# Design review of a nanobody against a Cro/C1-type HTH protein

The target was the Cro/C1-type HTH DNA-binding domain-containing protein from Bittarella massiliensis.

Target sequence: MNAELFRCRLAELIAQKGVSEVQMSRDLGRSKGYVQSLTSGRAMPTMKVFFQICDYLRLSPAQFFDVPEEGEQAEIIRRFLATDRATLRAIDELIRRIS

Starting nanobody (VHH): QVQLVESGGGLVQAGDSLRLSCAASGRTFSDYDMGWFRQALGKEREFVAVIGRFFGSTYYTDSVKGRFTISRDNAKNTVYLQMNSLKPEDTAVYYCARALPNGLRRYSEEEGYDYWGQGTQVTVSS

Modelled complex:
């Protein structure tokens, strides 16, 4: 699961930046297929290379992995967003009282 | 406000070396990627080099790889460009730039930088 998250996140960030995988591979000083091997899931970077990728994309490691969590917290947020306006107002009032 | 001041330019011969410096005023210098761009007479400003804020990774335009080295000294709020094996085609005004912290643009795009120095002339005679 964590390897799949890295692969998907890397592909998403590359698309957001409008950079080709071949060009990114060159910029990192690697063979032209290197980044594709990461986005396809055939390889994982070393931590050193991961830090180079973070600098390349101009993100901290925390920002690289800034995606919605799965699990109870994410499910609560999804449920919250699906709730009607009157119910959301009541929940908001409750949260303010216990804060 | 942030001010960026370049120095170290001059007239040199092909094959010579120069070291450019860029002093930044203000706090939080270490929070920003820093870059060098250059503009030759009659041409658009082009990316030369960048050094990352998180891990100090460096990236260069192809024409300067292996000849130029960007570095930074966060204690002195200074970024450097060591230029070796200079060629006449390196003749340009060199600009220091501070990147926007949001990371929305590629490091090679001018639009990703919010503060610029006034530039320093580098002239390489044949």
């Amino acid at each position: 699961m964590n390897a799949e998250l890295f692969r998907c996140r890397l592909a998403e960030l590359i698309a957001q930046k409008g950079v080709s995988e071949v060009q990114m591979s060159r910029d990192l000083g690697r063979s032209k297929g290197y980044v594709q091997s990461l986005t396809s899931g055939r390889a994982m970077p070393t931590m050193k290379v991961f830090f180079q990728i973070c600098d390349y994309l101009r993100l901290s490691p925390a920002q690289f992995f800034d995606v919605p969590e799965e699990g109870e917290q994410a499910e609560i947020i999804r449920r919250f967003l699906a709730t009607d306006r009157a119910t959301l107002r009541a929940i908001d009032e409750l949260i303010r009282r216990i804060s | 406000q942030v001010q960026l001041v370049e120095s170290g330019g001059g007239l040199v011969q092909a094959g010579d070396s120069l070291r450019l410096s860029c002093a930044a005023s203000g706090r939080t210098f270490s929070d920003y990627d820093m870059g060098w761009f250059r503009q030759a007479l009659g041409k658009e400003r082009e990316f030369v080099a960048v050094i990352g804020r998180f891990f100090g990774s460096t990236y260069y335009t192809d024409s300067v790889k292996g000849r130029f080295t960007i570095s930074r000294d966060n204690a002195k709020n200074t970024v450097y460009l060591q230029m070796n094996s200079l060629k006449p085609e390196d003749t340009a005004v060199y600009y220091c730039a501070r990147a926007l912290p949001n990371g929305l643009r590629r490091y090679s795009e001018e639009e990703g930088y919010d503060y610029w120095g006034q530039g320093t002339q580098v002239t390489v005679s044949s």

All structures and binding outcomes described here were predicted by a computer model, and none was measured.

## CDR2 and the target surface around D55

The first mutant, F54L in the nanobody's CDR2 (numbered sequentially along the chain), came out behind the starting design in the prediction. F54 had rested against the target's loop residues L59 and S60, with its backbone hydrogen-bonded to target D55. The mutant could not be placed reliably on the target, so its contacts were unknown. Leucine is also hydrophobic, which suggested that this loop prefers the broader, flatter surface of a ring.

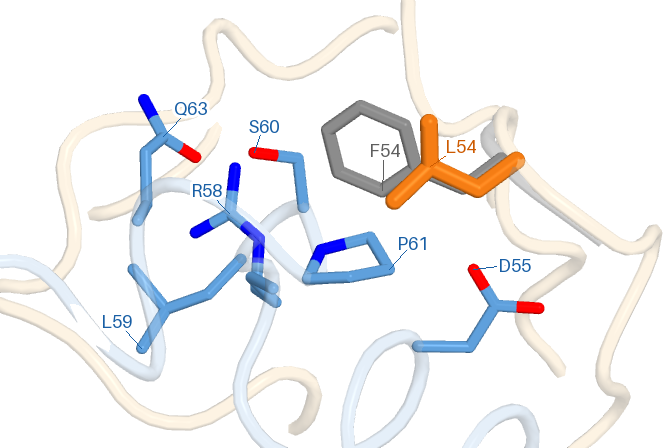
F54L is overlaid on the earlier design's pose near target D55, L59 and S60, with the old side chain in gray, the new one in orange and target residues in blue. Here and below, any dashes link polar atoms that lie close in one sampled model; the text goes by what most predictions agree on, which may be fewer bonds.

F54L/Y59D, also made from the starting design, was predicted to destabilize the complex greatly. The binder's Y59, in CDR2, had covered target D27, L28, D55 and Y56 and hydrogen-bonded to the backbone of target Q52. Again no dependable pose emerged. The setback exceeded that of F54L alone, pointing to an added cost from Y59D, plausibly because it replaced a ring with a negative charge close to the target's aspartates.

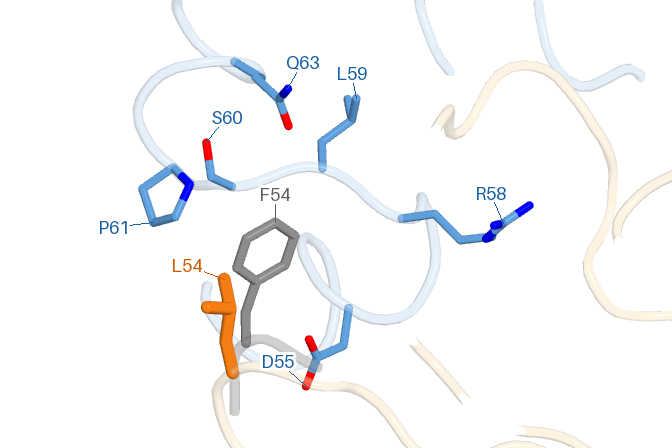
The F54L substitution of this mutant is superimposed on the earlier pose beside target D55, L59 and S60.

G52M/Y59W/Y107F came out far ahead in the prediction and became the best design so far. In CDR2, G52 had only grazed target D55, whereas methionine packed against both D55 and R58. The new W59 lay against target D27, Q52, D55 and Y56, and its hydrogen bond went to the backbone of D27 instead of Q52. In CDR3, F107 kept the tyrosine's packing against target Y56 but gave up its hydrogen bond to D27.

The binder's F54 also lost its backbone bond to target D55. Filling the space beside the glycine and enlarging the ring at 59 may have outweighed the lost bonds, although this mutant could not separate the substitutions.

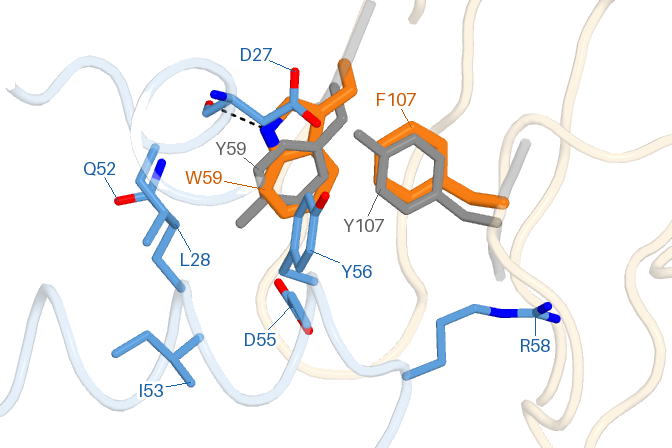
Y59W and Y107F are shown among target D27, L28, Q52, D55 and Y56.

Adding F55L to that design was predicted to destabilize the complex severely, and it was not kept. The binder's F55, in CDR2, had nestled against target F51, D55 and P61, with a backbone hydrogen bond to D55. The leucine version had no trustworthy pose. A smaller, branched side chain probably could not replace the fit of a phenyl ring against the target's phenylalanine and proline.

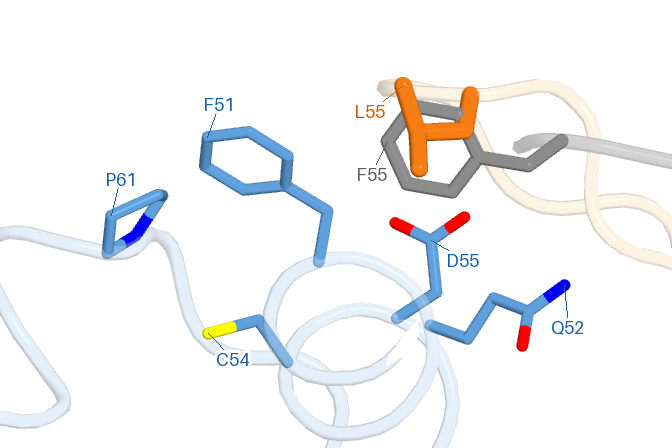
F55L is shown facing target F51, C54, D55 and P61.

## CDR3, CDR2 and the target's R58 and D27

R105G, in CDR3, came out about level in the prediction and was not adopted. The binder's R105 had hydrogen-bonded to target R58 through its backbone, and glycine did the same. Nearby, another backbone bond to R58 shifted from binder L100 to L104. Position 105 therefore seemed to contribute mainly through its main chain.

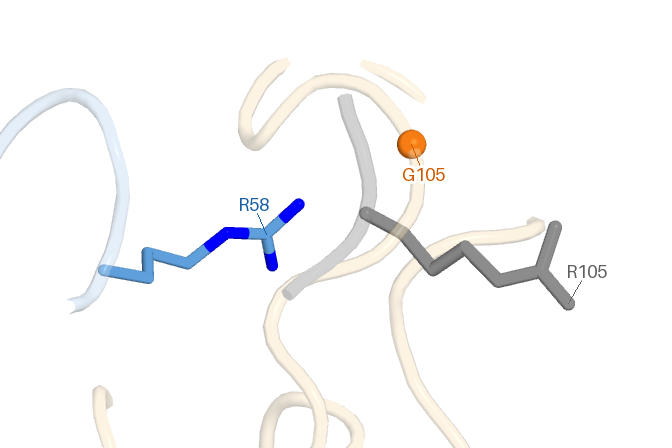
R105G is shown next to target R58.

The CDR3 pair G103Y/R106H was predicted to stabilize the complex, and both substitutions were carried forward. R106 had by then only skimmed target K17, Q23 and R58, while the shorter histidine formed a hydrogen bond to target D27. G103 had made a backbone hydrogen bond to target K17, which the tyrosine exchanged for a faint contact with R58.

Target R58 also lost its salt bridge with binder D33 and its bond to the backbone of binder L100. The histidine's new bond was the most visible gain, but it was not tested separately, and the contacts explained the improvement only in part.

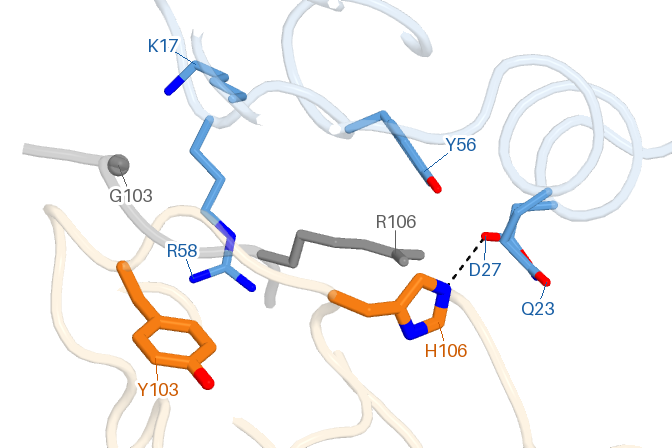
R106H and G103Y are shown with target K17, Q23, D27 and R58.

M52G/F107Y, which restored two starting residues, fell behind the best design so far in the prediction. Glycine gave up the methionine's packing against target D55 and R58. The tyrosine stayed against target Y56 and added packing and a hydrogen bond with D27. Elsewhere, binder D33 packed against target R58 and regained its salt bridge, and binder F54 recovered its backbone bond to D55, while binder R105 lost its bond to R58. The restored polar contacts did not rescue the mutant, hinting that the methionine's packing was worth more.

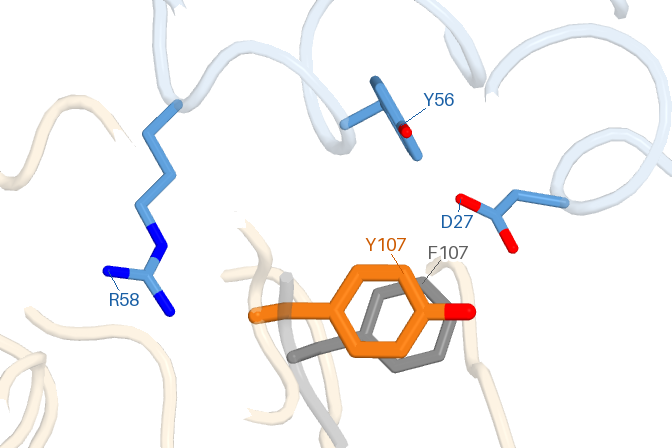
The F107Y substitution of this pair is shown near target D27, Y56 and R58.

## The CDR loops and the target's D55, Y56 and K17

With D33Y/S57F/F107A, which altered every CDR, the design came out far behind in the prediction. The binder's D33 had been in only marginal contact with target R58. Its S57 had sat against target D55, hydrogen-bonding through both backbone and side chain, and its F107 had leaned on target Y56.

No reliable complex was obtained. Phenylalanine at 57 removed a hydroxyl, alanine at 107 removed a ring, and tyrosine at 33 added bulk, so any of them could have contributed.

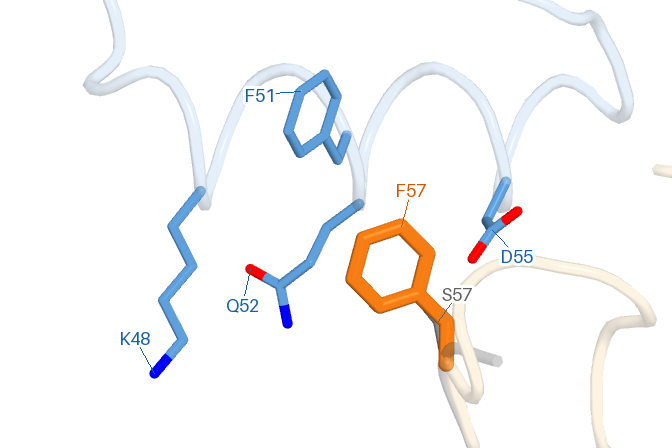
S57F is overlaid on the earlier design's pose near target K48, F51, Q52 and D55.

The single CDR3 substitution L104D came out ahead in the prediction and joined the best design so far. Leucine had scarcely reached target K17, whereas aspartate packed against it and formed a salt bridge. With no other substitution involved, the gain belonged to this position, most likely because a carboxylate complements the lysine's positive charge as a hydrocarbon cannot.

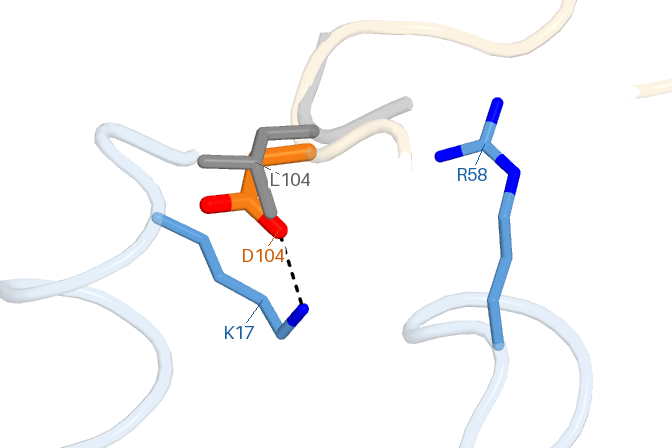
L104D is shown beside target K17 and R58.

## CDR2, CDR1 and the target's helices and loop

W59R was predicted to destabilize the complex substantially, so the tryptophan stayed. Arginine preserved the hydrogen bond to the backbone of target D27 and packed against D27 and L28, but it no longer covered target D55 and Y56. Binder F54 regained its backbone bond to D55, while binder F55 lost the contact it had by then made with target C54. A positive charge might seem suited to the nearby aspartates, yet this result and the earlier Y59D mutant both suggested that the site favors a broad aromatic face over either charge.

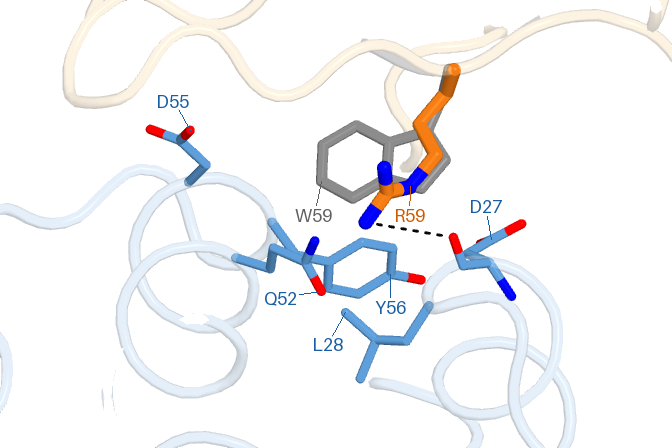
W59R is shown against target D27, L28, D55 and Y56.

F55W/R105Y finished far behind the best design so far in the prediction. The binder's F55 had fitted among target F51, C54, D55 and P61. Tryptophan kept the backbone bond to D55 but packed only against F51. In CDR3, the tyrosine lost the backbone bond that R105 had made to target R58 and merely brushed that residue.

Either loss could have mattered. Read alongside F55L, the result was consistent with a site at binder position 55 shaped for phenylalanine. It also showed that the backbone bond at 105, although retained with glycine, did not survive in every mutant.

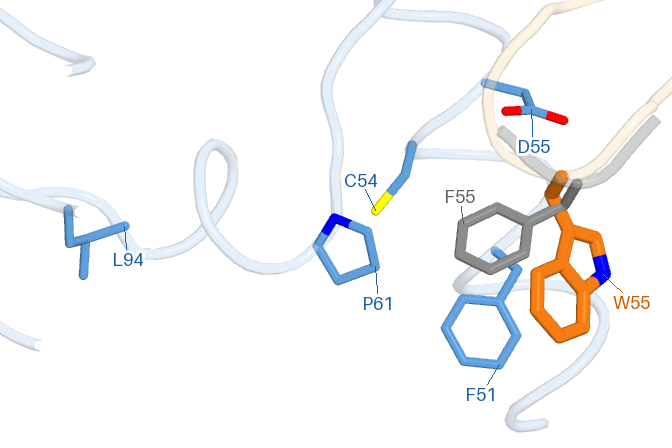
F55W is shown with target F51, C54, D55 and P61.

A large destabilization was predicted for M52N/F55I, both in CDR2, and the mutant was set aside. Its binding mode was too uncertain to yield contacts. Asparagine is shorter and more polar than the methionine that had lain across target D55 and R58, and isoleucine lacks the ring that had met target F51, C54, D55 and P61. The outcome resembled that of F55L, though the share due to M52N remained unknown.

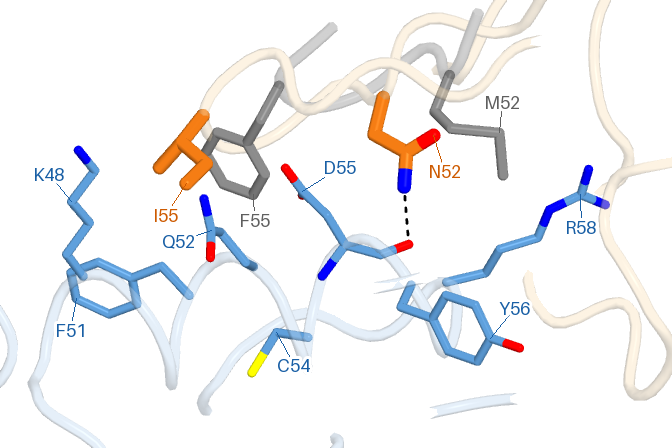
F55I and M52N are shown near target F51, C54, D55 and R58.

D33W alone, in CDR1, put the design far behind in the prediction and was dropped. The aspartate had made only a glancing contact with target R58, and the tryptophan mutant had no credible pose, so lost contacts did not explain the result. A bulky ring may have crowded the neighboring binder loops, or the negative charge may have helped near R58 even without a salt bridge.

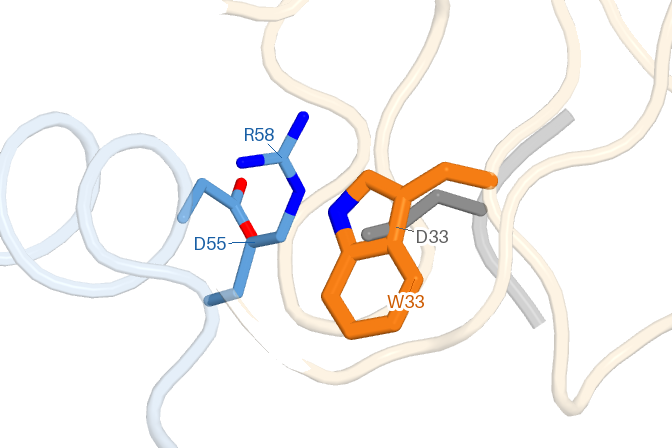
D33W is shown beside target D55 and R58.

The CDR2 mutant F54T/S57Y was predicted to destabilize the complex strongly and was not retained. Threonine lost the phenylalanine's packing against target L59 and S60 and only just reached D55. Tyrosine at 57 kept the backbone bond to target D55, packed against target F51, Q52 and D55, and hydrogen-bonded to the backbone of target K48, but the serine's side-chain bond to D55 disappeared.

Binder W59 also gained contact with target Q52, while binder F55 lost contact with C54. The tyrosine's wider reach apparently did not make up for these losses, though neither substitution could be blamed alone.

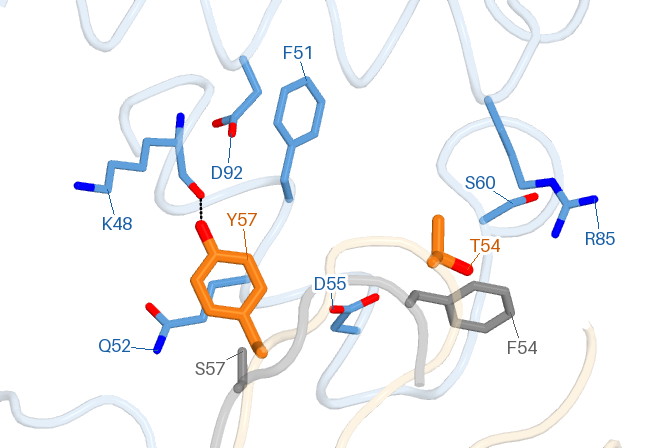
S57Y and F54T are shown with target K48, F51, Q52, D55 and S60.

## The binder around the target's D55, Y56 and D27

D33Y/G56A/F107Y trailed far behind the best design so far in the prediction. Beforehand, binder D33 had lightly touched target R58, binder G56 had made a backbone hydrogen bond to target D55, and binder F107 had rested on target Y56. The mutant's contacts could not be established. A ring at 33 was suspect after D33W, and alanine might also have strained CDR2, since glycine allows backbone angles that other residues disfavor.

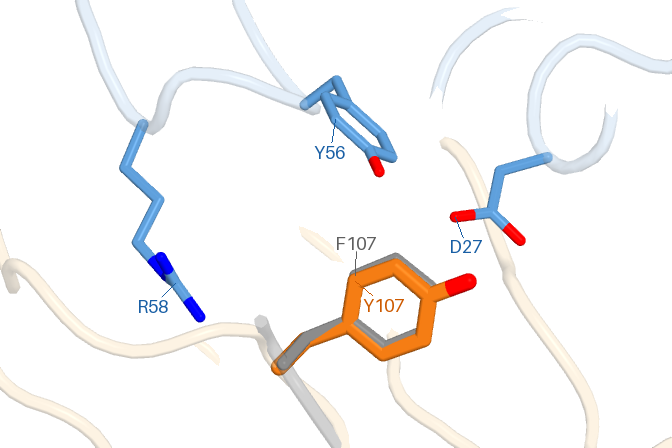
F107Y is superimposed on the earlier design's pose beside target D27, Y56 and R58.

F107Y by itself was predicted to leave the stability of the complex about unchanged, and the phenylalanine was kept. Tyrosine maintained the contact with target Y56 and added packing and a hydrogen bond with D27. That bond may only have repaid the cost of taking the polar groups out of water. By inference, M52G was the likelier cause of the setback in M52G/F107Y, and D33Y, G56A or both were the likelier cause in D33Y/G56A/F107Y.

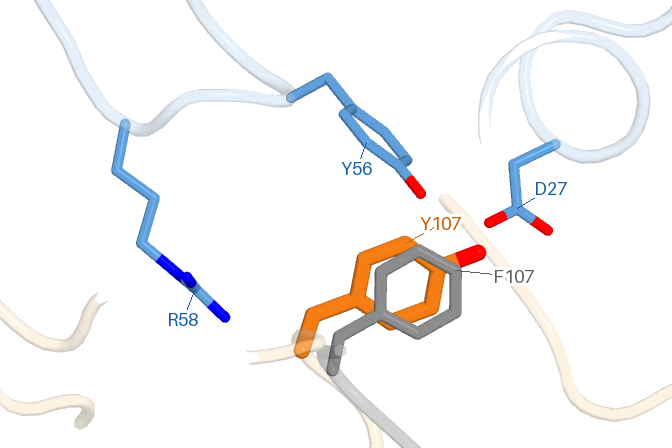
The lone F107Y substitution is shown with target D27, Y56 and R58.

## The whole interface

The best design overall carried G52M/Y59W/G103Y/L104D/R106H/Y107F. It came out far ahead of the starting nanobody in the prediction, and its interface was modelled with confidence.

Final sequence: QVQLVESGGGLVQAGDSLRLSCAASGRTFSDYDMGWFRQALGKEREFVAVIMRFFGSTWYTDSVKGRFTISRDNAKNTVYLQMNSLKPEDTAVYYCARALPNYDRHFSEEEGYDYWGQGTQVTVSS

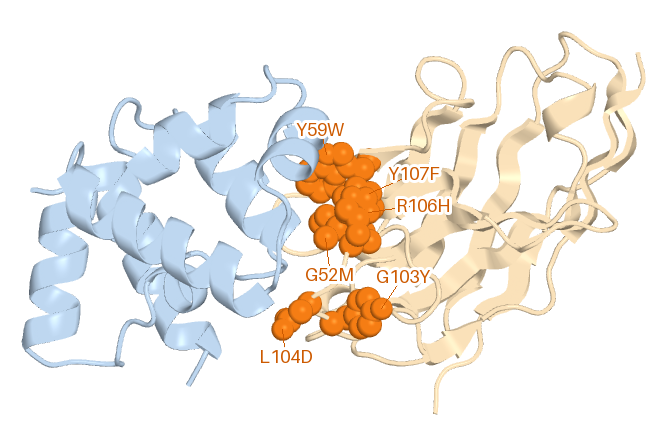
The final complex is shown with the target in pale blue, the binder in pale orange and the side chains that differ from the start as orange spheres.

The predictions favored a binder whose CDR2 closely surrounded target D55, with backbone hydrogen bonds from binder F55, G56 and S57 and a side-chain bond from the serine. Around that core they favored phenylalanine at 54 against target L59 and S60, phenylalanine at 55 against target F51, C54 and P61, and a broad ring such as tryptophan at 59 over target D27, D55 and Y56. A long, nonpolar methionine at 52 also appeared useful, although it was never varied alone.

In CDR3, the clearest predicted preference was for aspartate at 104, opposite target K17. Binder H106, bonded to target D27, was favored jointly with Y103, whose backbone joined that of R105 in bonding to target R58 in the final model. Position 107 accepted either phenylalanine or tyrosine against target Y56, and position 105 tolerated glycine.

The predictions argued against aliphatic replacements at binder positions 54 and 55, a charge at 59 and a bulky ring at 33. Less directly, from combined substitutions, they also argued against enlarging positions 55, 56 and 57. They favored keeping the close aromatic packing intact, with added charge placed where it had a direct partner and displaced no ring.